Researcher: The binder covers a mostly helical surface of 1-(5-phosphoribosyl)-5-[(5-phosphoribosylamino)methylideneamino] imidazole-4-carboxamide isomerase, where a few nonpolar side chains lie among charged ones.

The target sequence is MIAIPAIDIIDNQIVRLFQGDYQQQTNYSLKPLEYAREIAANGLDYLHLVDLSGAKVGQIVHRELLAEIVSKTTLKVDFGGGVKTNKDVKKLLQLGANQVVIGSLCVKEPETVVSWIKEFGINQFILALDTDGTNLKINGWQDEAGITLEANMKYFEQFDELTILTTDIRKDGTGNGPSTNLYKELIQKFPNQRWIASGGVESLSDLEELREAGCYGCVIGKALLDGKITLKELKDFNDASI

The starting 74-residue minibinder is SGETDRKRRKMRAQLEELFGEQGDKLTSKELEIRMRLALIDYDDANGGDDDLADELYDYVDELLAEAEAARRRR

In silico complex, binder last:
């Protein structure tokens, strides 16, 4: 299992939202490029980069930050938030995104996303299917999708080894541990897919539970930014998974 | 058209300025990404003129190939 540092960006600042609530925003003084360099300096290979401004307004806002991190570090960066068009995907890949993260469009235009996966290749994408435990949430978790994760996955079952990032939004920012049983159930239902967990990770023990559940990876934001887990500990965890 | 020709000249001049002023200070990766970002910003600001944008992407590839060749001659 690959544990991946995650940062959420509003106005070129690292932020954390409590359960996606823009009225409960924590700002961090640590600059995104400085943090990306620290991640790389600890021997980590991946960064999950979320354009929260883009997710809210429905258009990419922080593509310059993506370009800066990719050009100045060795990190393989996945980028999401505000991706709407085929041209958006092309532009992000041209700027050196390792993968493009597609969220709300998976619900709004699933056949368009299927066509992109066929055109650009399965390894260029992560599908972000975020849930409140029953229904998908869209537009930076501001809206109900009116569909279950399982029902939405019917559009994508034609692919093997598709990477799915699923946040349980009820756990995000809570520190109450991850929804391990959710990922066990998803892996049982969709065994040919690669599941990345998100939300509630507070400790290395939480990461071990997700590994034992069969998760392909996990994104970690709050616990790293707050120092509950160090980047060195994360590197050691990833090396023990080899 | 005369408007398209003016846009072409302006954008080529901006790319050449970036290439000349920054090319010796940057790695090949940094130069490539900065030039691609400049083109993407231009394309969005001009409503996505695909024909001119495609031409300019090819021009950037030419400039980057010239920079790599010059570095190999050092």
């Amino acid at each position: 299992m690959i544990a991946i540092p995650a940062i959420d960006i509003i106005d070129n600042q690292i932020v954390r939202l409590f359960q996606g609530d823009y009225q409960q925003q924590t700002n961090y003084s640590l600059k995104p490029l400085e943090y990306a360099r620290e991640i790389a300096a600890n021997g980590l290979d991946y960064l999950h980069l979320v354009d929260l401004s883009g997710a809210k307004v429905g258009q990419i806002v922080h593509r310059e930050l993506l370009a800066e991190i990719v050009s100045k570090t060795t990190l393989k960066v996945d980028f999401g938030g505000g991706v709407k068009t085929n041209k958006d995907v092309k532009k992000l890949l041209q700027l050196g995104a390792n993968q493009v993260v597609i969220g709300s469009l998976c619900v709004k235009e699933p056949e368009t996303v299927v066509s992109w996966i066929k055109e650009f290749g399965i390894n260029q994408f992560i599908l972000a299917l975020d849930t409140d435990g029953t229904n998908l949430k869209i537009n930076g978790w501001q809206d109900e999708a009116g569909i279950t994760l399982e029902a939405n996955m019917k559009y994508f079952e034609q692919f093997d080894e598709l990477t799915i990032l699923t946040t349980d939004i009820r756990k995000d920012g809570t520190g109450n541990g991850p929804s391990t049983n959710l990922y066990k159930e998803l892996i049982q239902k969709f065994p040919n897919q690669r599941w990345i967990a998100s939300g509630g990770v507070e400790s290395l023990s939480d990461l071990e539970e997700l590994r034992e559940a069969g998760c392909y990876g996990c994104v970690i934001g709050k616990a790293l930014l707050d120092g509950k887990i160090t980047l060195k500990e994360l590197k050691d965890f990833n090396d023990a998974s080899i | 058209s005369g408007e398209t020709d003016r846009k072409r000249r302006k954008m080529r001049a901006q790319l050449e300025e970036l290439f000349g002023e920054q090319g010796d200070k940057l790695t090949s990766k940094e130069l490539e990404i900065r030039m691609r970002l400049a083109l993407i910003d231009y394309d969005d600001a001009n409503g996505g003129d695909d024909d001119l944008a495609d031409e300019l992407y090819d021009y950037v590839d030419e400039l980057l190939a010239e920079a790599e060749a010059a570095r190999r001659r050092r």

How do they meet?

Modeller: All structures and outcomes here come from prediction, with nothing measured in a laboratory. The binder's second helix sets Ile33, Leu37 and Ile40 around target Leu95. Binder Asp41, Asp43, Asp44 and Asp50 form salt bridges with a basic patch made of target Arg63, Lys87 and Lys91, while binder Arg36 and Tyr57 meet target Gln94.

Researcher: What comes of changing binder Ile33 and Ile40 both to Gln?

Modeller: Predicted binding is reduced, so the start remains the working design. Ile33 lies against target Ala67, Val70, Ser71 and Leu95, and Ile40 against Arg63, Lys91 and Leu95. The variant cannot be placed reliably, but polar amides probably suit these carbon-rich contacts poorly.

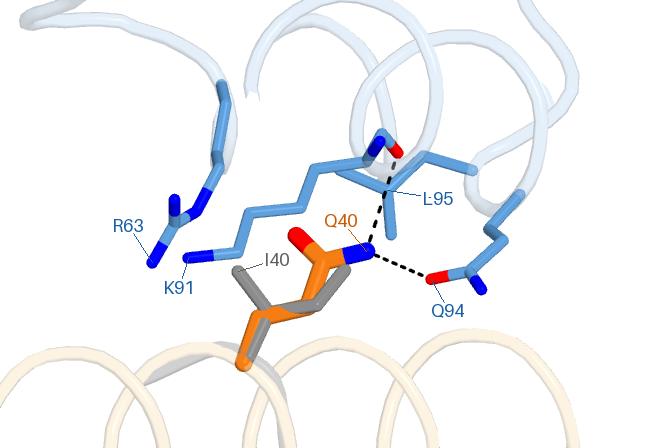
Binder Ile40 to Gln, with the old side chain gray, the new one orange, and target Arg63, Lys91, Gln94 and Leu95 blue. In every panel, a dashed line is a polar contact in that particular model; the description keeps to bonds found in a majority of the models.

Researcher: And Lys29 to Trp with Leu37 to Trp, both in the second helix?

Modeller: That pair comes out far behind in the prediction. Lys29 normally hydrogen-bonds to the backbone of target Val70 and Thr73, and Leu37 rests on target Glu64 and Leu95. The new arrangement is uncertain; the rings may be too bulky.

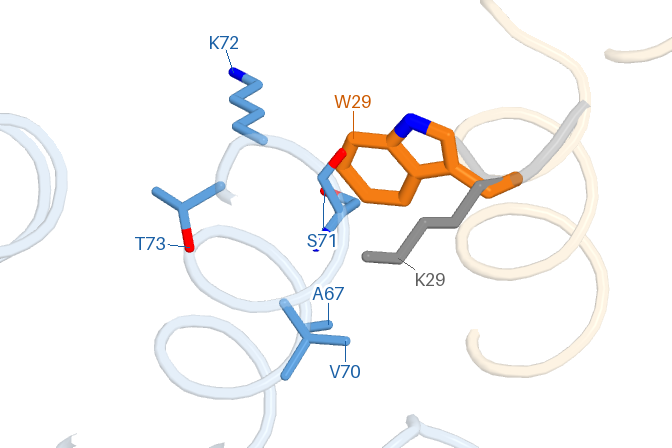
Binder Lys29 to Trp, overlaid on the earlier pose near target Val70, Ser71 and Thr73.

Researcher: What about Arg36 to His with Ile40 to Leu?

Modeller: It is a poorer predicted binder, with no dependable placement. Histidine may fall short of target Gln94, which Arg36 touches, or leucine's different branching may fit less well beside target Leu95.

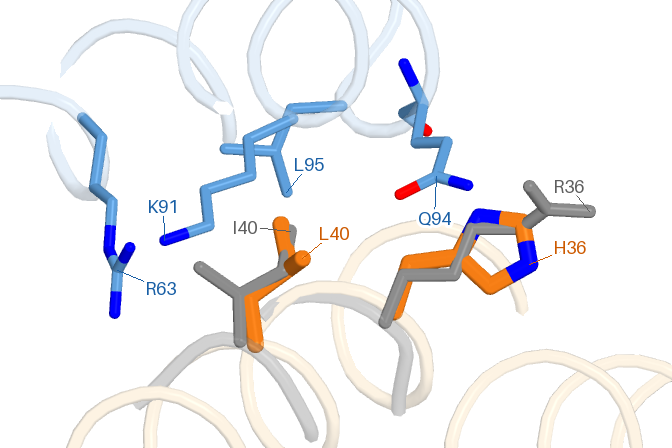
Binder Ile40 to Leu and Arg36 to His, with target Arg63, Lys91, Gln94 and Leu95.

Researcher: Suppose Ile40 to Leu comes with Glu30 to Phe instead?

Modeller: The result is far inferior by the score. Glu30, on the second helix, sits against target Ser71, a polar spot that may not suit an aromatic ring. The new contacts are unresolved, and neither edit is tested alone.

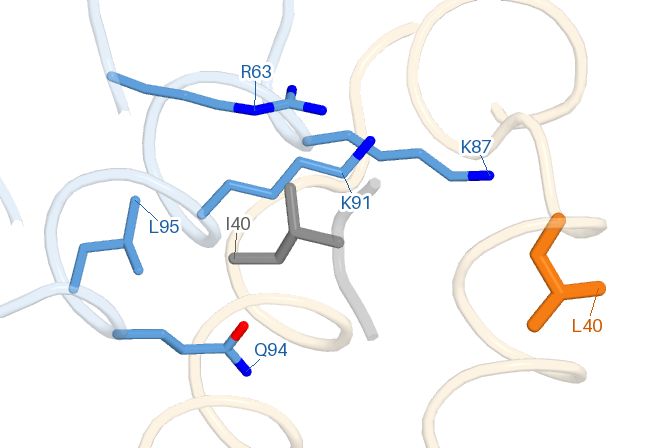
Binder Ile40 to Leu, overlaid on the earlier pose near target Arg63, Lys91 and Leu95.

Researcher: How do Gly2 to Pro and Arg34 to Thr fare?

Modeller: They are predicted to improve binding greatly, and both enter the working design. Arg34, on the second helix, sits near target Lys72, so neutral threonine plausibly relieves a repulsion, though it makes no lasting contact. Position 2, in the first helix, has none before or after. Binder Arg36 shifts from leaning on target Gln94 to hydrogen-bonding with its backbone, and binder Asp50 settles against target Lys87.

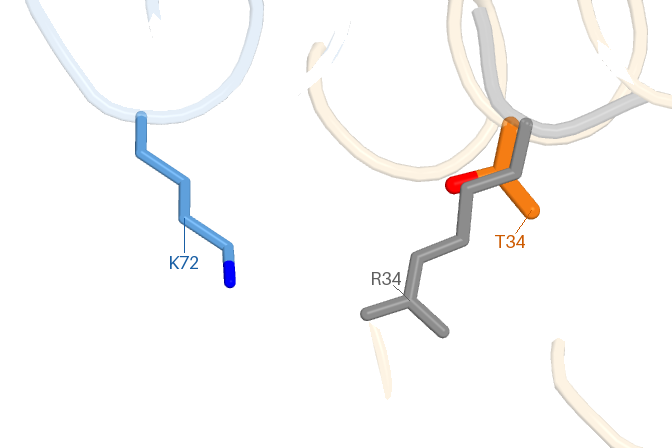
Binder Arg34 to Thr, with target Lys72.

Researcher: What happens with Lys10 to Glu and Gly48 to Leu?

Modeller: Predicted binding is improved, and both are kept. Loop residue 48, previously without a stable contact, now hydrogen-bonds through its backbone to target Lys87. Binder Asp43 nestles against target Lys91 and regains their salt bridge, while binder Asp50 stops resting on Lys87. Position 10, in the first helix, stays off the interface, although a negative charge might suit this basic surface.

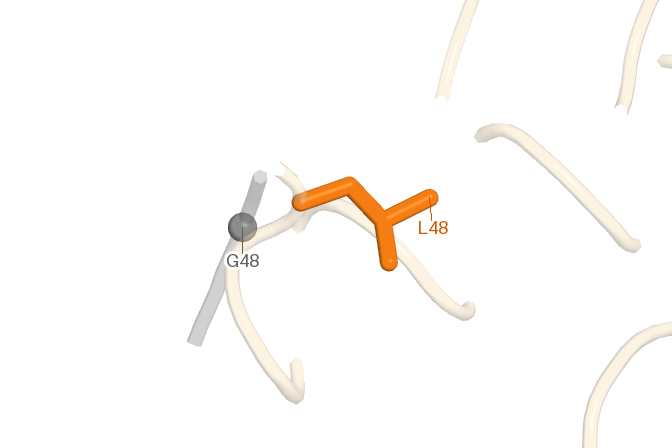
Binder Gly48 to Leu, with no target residue near enough to be drawn.

Researcher: And Arg36 to Leu with Tyr57 to Trp?

Modeller: These are predicted to impair binding severely. Leucine's side chain cannot make Arg36's hydrogen bond to the backbone of target Gln94, and tryptophan may crowd the spot where third-helix Tyr57 meets that residue. Without a trustworthy structure, the cause remains an inference.

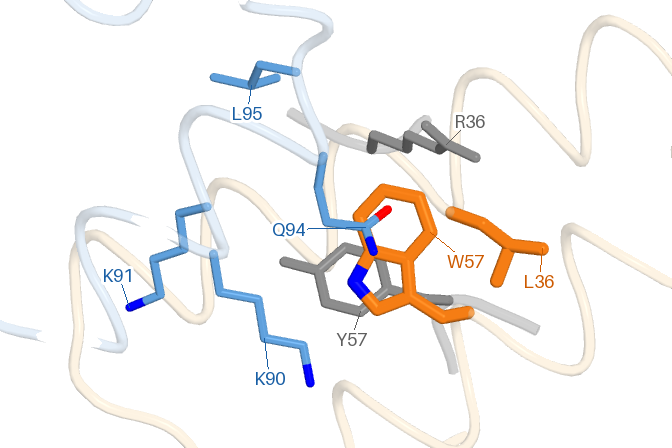
Binder Tyr57 to Trp and Arg36 to Leu, overlaid on the earlier pose near target Lys90, Lys91, Gln94 and Leu95.

Researcher: What does Ile40 to Asp with Asp54 to Trp do?

Modeller: It gives a much poorer predicted binder, whose position is unclear. Aspartate puts a charge where isoleucine covers target Leu95, and tryptophan cannot keep the salt bridge from third-helix Asp54 to target Lys90. Either could be costly.

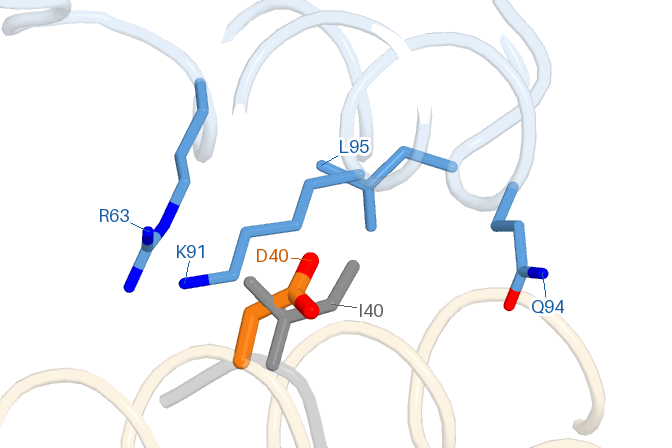
Binder Ile40 to Asp, with target Arg63, Lys91, Gln94 and Leu95.

Researcher: How about Lys29 to Asp with Arg36 to Leu?

Modeller: Predicted binding is sharply reduced. In the working design Lys29 lies against target Ser71, which Asp29 only grazes. Leu36 trades the hydrogen bond for faint contact with target Gln94 and Leu95. Binder Glu30 also loses its contact with Ser71, suggesting a looser helix placement, even though binder Asp41 escapes the like charge of target Glu64.

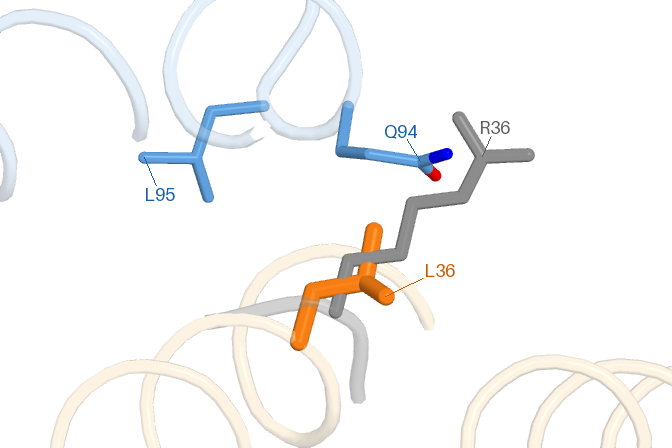
Binder Arg36 to Leu, with target Gln94 and Leu95.

Researcher: And Leu39 to Val with Ile40 to Val?

Modeller: This trial comes out ahead in the prediction and becomes the working design. Val40 keeps isoleucine's contacts with target Arg63, Lys91 and Leu95, while its helix neighbour at 39 makes no regular contact either way. Binder Arg36 gives up the backbone of target Gln94 but still hydrogen-bonds to that residue. The smaller branched side chain may seat more easily, though the contacts don't explain the gain.

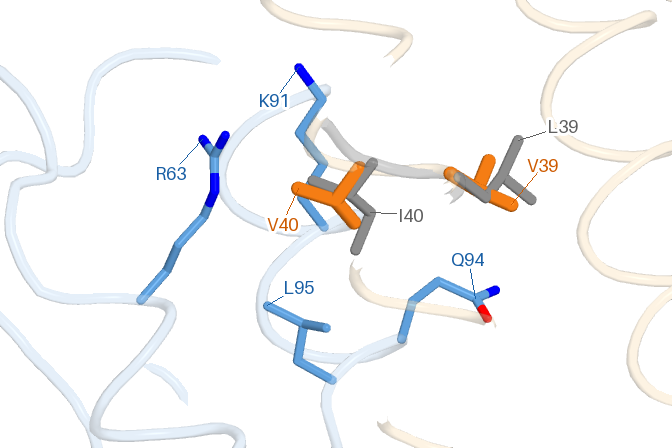
Binder Ile40 to Val and Leu39 to Val, with target Arg63, Lys91, Gln94 and Leu95.

Researcher: What follows from Arg36 to Met with Tyr57 to Phe?

Modeller: The variant is inferior by the score. Phe57 rests on target Gln94 as tyrosine does, but Met36 loses the hydrogen bond and merely brushes target Gln94 and Leu95. That may be the cost, although this pair cannot separate the edits.

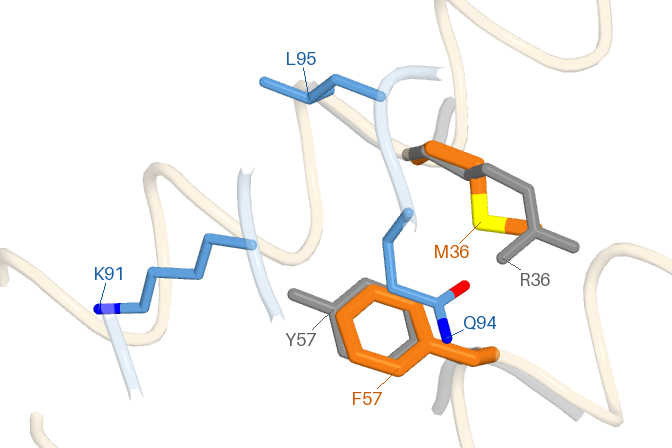
Binder Arg36 to Met and Tyr57 to Phe, with target Lys91, Gln94 and Leu95.

Researcher: And Leu37 to Met with Asp44 to Asn?

Modeller: Predicted binding is essentially unchanged, so neither is kept. Met37 retains target Glu64 and Leu95 and adds Arg63, which binder Val40 stops touching. On the same helix, Asn44 replaces salt bridges to target Arg63 and Lys91 with a hydrogen bond to Lys91. The effects may be small or may cancel.

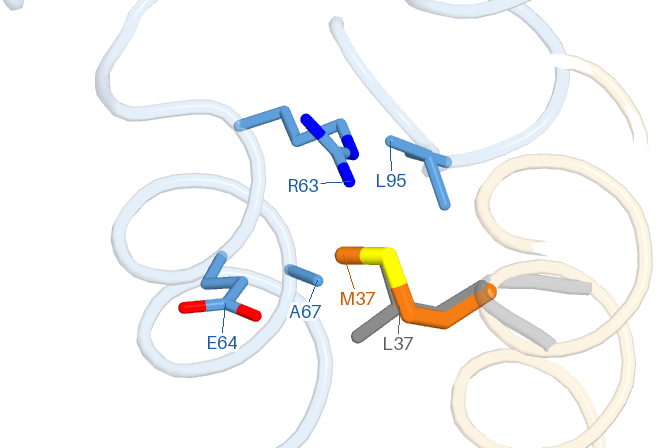
Binder Leu37 to Met, with target Arg63, Glu64, Ala67 and Leu95.

Researcher: What about Val40 to Arg with Asp50 to His?

Modeller: It falls far behind in the prediction, with no reliable pose. Arginine would bring a long, positive side chain into valine's place beside target Arg63 and Lys91, probably repelling them. Histidine also removes a third-helix acid that lightly contacts target Lys87.

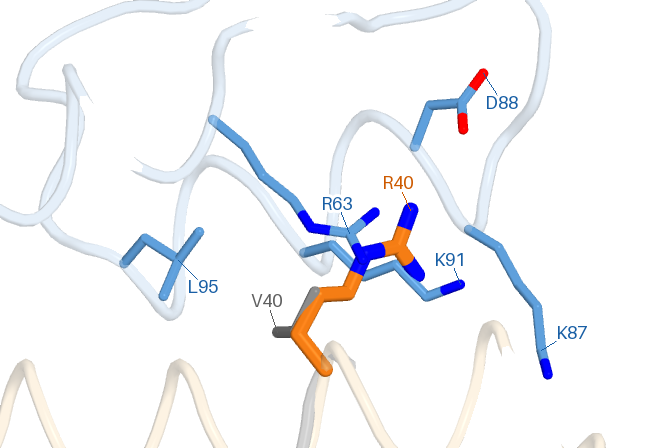
Binder Val40 to Arg, overlaid on the earlier pose near target Arg63, Lys87, Asp88, Lys91 and Leu95.

Researcher: How does Arg36 to Leu do alongside Asp43 to Glu?

Modeller: That makes a far poorer predicted binder. Leu36 again only skims target Gln94 and Leu95. Second-helix Asp43 forms salt bridges with target Lys87 and Lys91, whereas the longer glutamate bridges only to Lys87, though it still touches Lys91. A new bridge from binder Asp50 to Lys87 apparently cannot compensate.

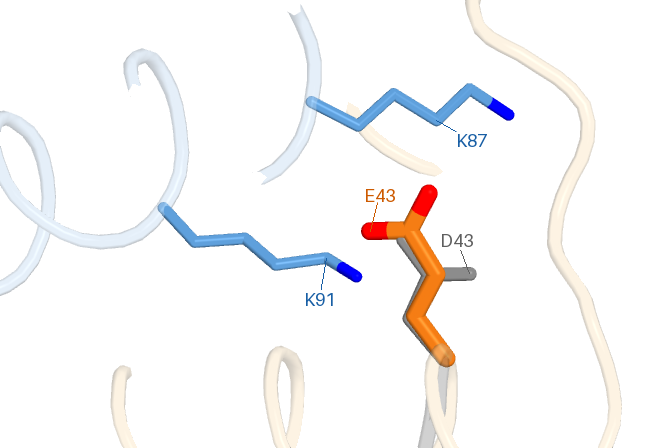
Binder Asp43 to Glu, with target Lys87 and Lys91.

Researcher: And Glu30 to Asp with Arg36 to Glu?

Modeller: Together they are predicted to impair binding greatly. Asp30 hydrogen-bonds to target Ser71, whereas Glu30 lies along Ser71 and Lys72. Glu36, like arginine, both touches and hydrogen-bonds to target Gln94. These contacts hardly explain so large a drop; shorter reach at 30 or reversed charge at 36 may matter.

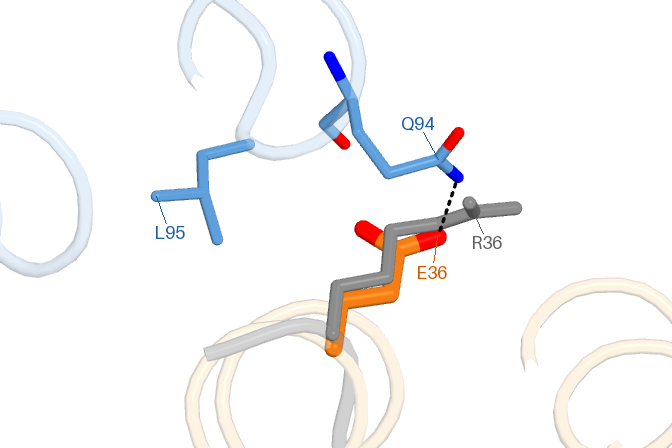
Binder Arg36 to Glu, with target Gln94 and Leu95.

Researcher: What of Val40 to Met with Asp43 to Arg?

Modeller: This one is much inferior by the score, and its placement is uncertain. Methionine may be too long for valine's site, and Arg43 would face target Lys87 and Lys91 with a like charge where aspartate makes salt bridges.

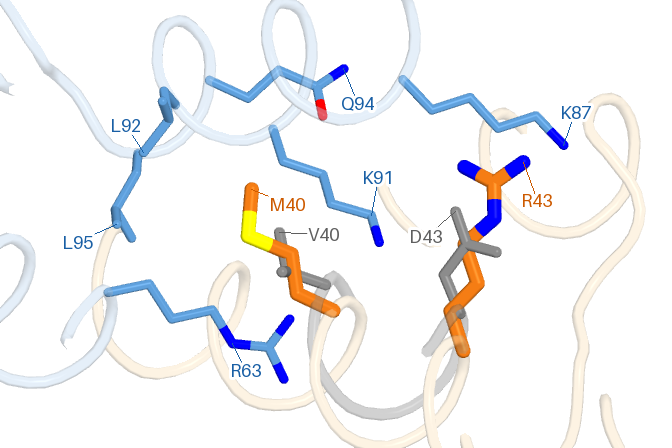
Binder Val40 to Met and Asp43 to Arg, with target Arg63, Lys87, Lys91 and Leu95.

Researcher: And Asp44 to Asn with Tyr57 to Phe?

Modeller: The pair comes out about level in the prediction, and the working design stays. Asn44 again swaps its salt bridges for a hydrogen bond to target Lys91, binder Val40 loses target Arg63, and Phe57 stays against target Gln94. Both edits appear tolerated, which points toward Met36 in the earlier loss that included Phe57.

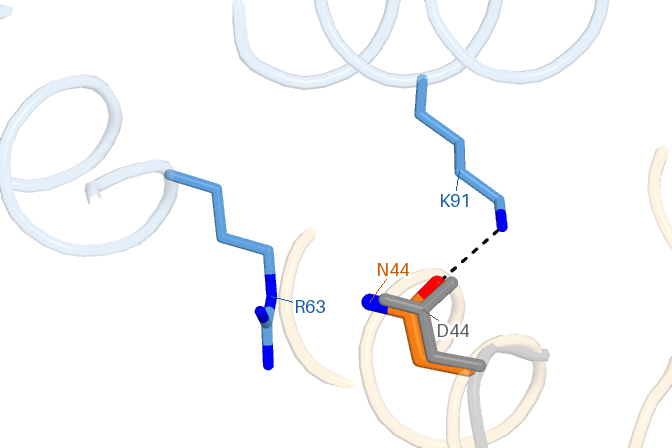
Binder Asp44 to Asn, with target Arg63 and Lys91.

Researcher: Which design ranks highest overall?

Modeller: The one carrying Gly2 to Pro, Lys10 to Glu, Arg34 to Thr, Leu39 to Val, Ile40 to Val and Gly48 to Leu. It is a far better predicted binder than the start, with a confidently modelled interface.

Its sequence is SPETDRKRREMRAQLEELFGEQGDKLTSKELEITMRLAVVDYDDANGLDDDLADELYDYVDELLAEAEAARRRR

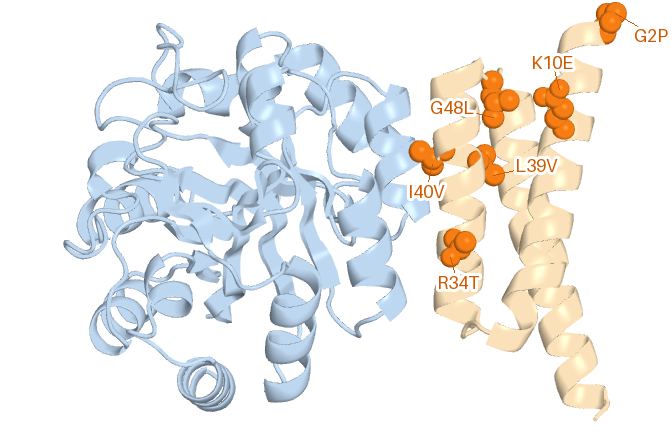
The whole final complex, with the target pale blue, the binder pale orange and side chains that differ from the start as orange spheres.

Researcher: So what does this target want from a binder?

Modeller: Since edits come in pairs, preferences at single positions are inferred. The predictions favor a nonpolar centre around target Leu95, made of binder Ile33, leucine or methionine at 37, and compact valine at 40. They favor acids facing target Arg63, Lys87, Lys90 and Lys91, supplied by binder Asp41, Asp43 and Asp54, with aspartate or asparagine at 44 and a backbone hydrogen bond from Leu48. Target Gln94 is best met by binder Arg36 and tyrosine or phenylalanine at 57, while binder Lys29 and Glu30 hold the target's stretch from Val70 to Thr73.

The predictions argue against replacing binder Arg36, putting polar or longer side chains at 40, and adding bulky rings along the second helix's contact face. They also disfavor designs with positive charge at binder 34 or 43, next to the target's lysines.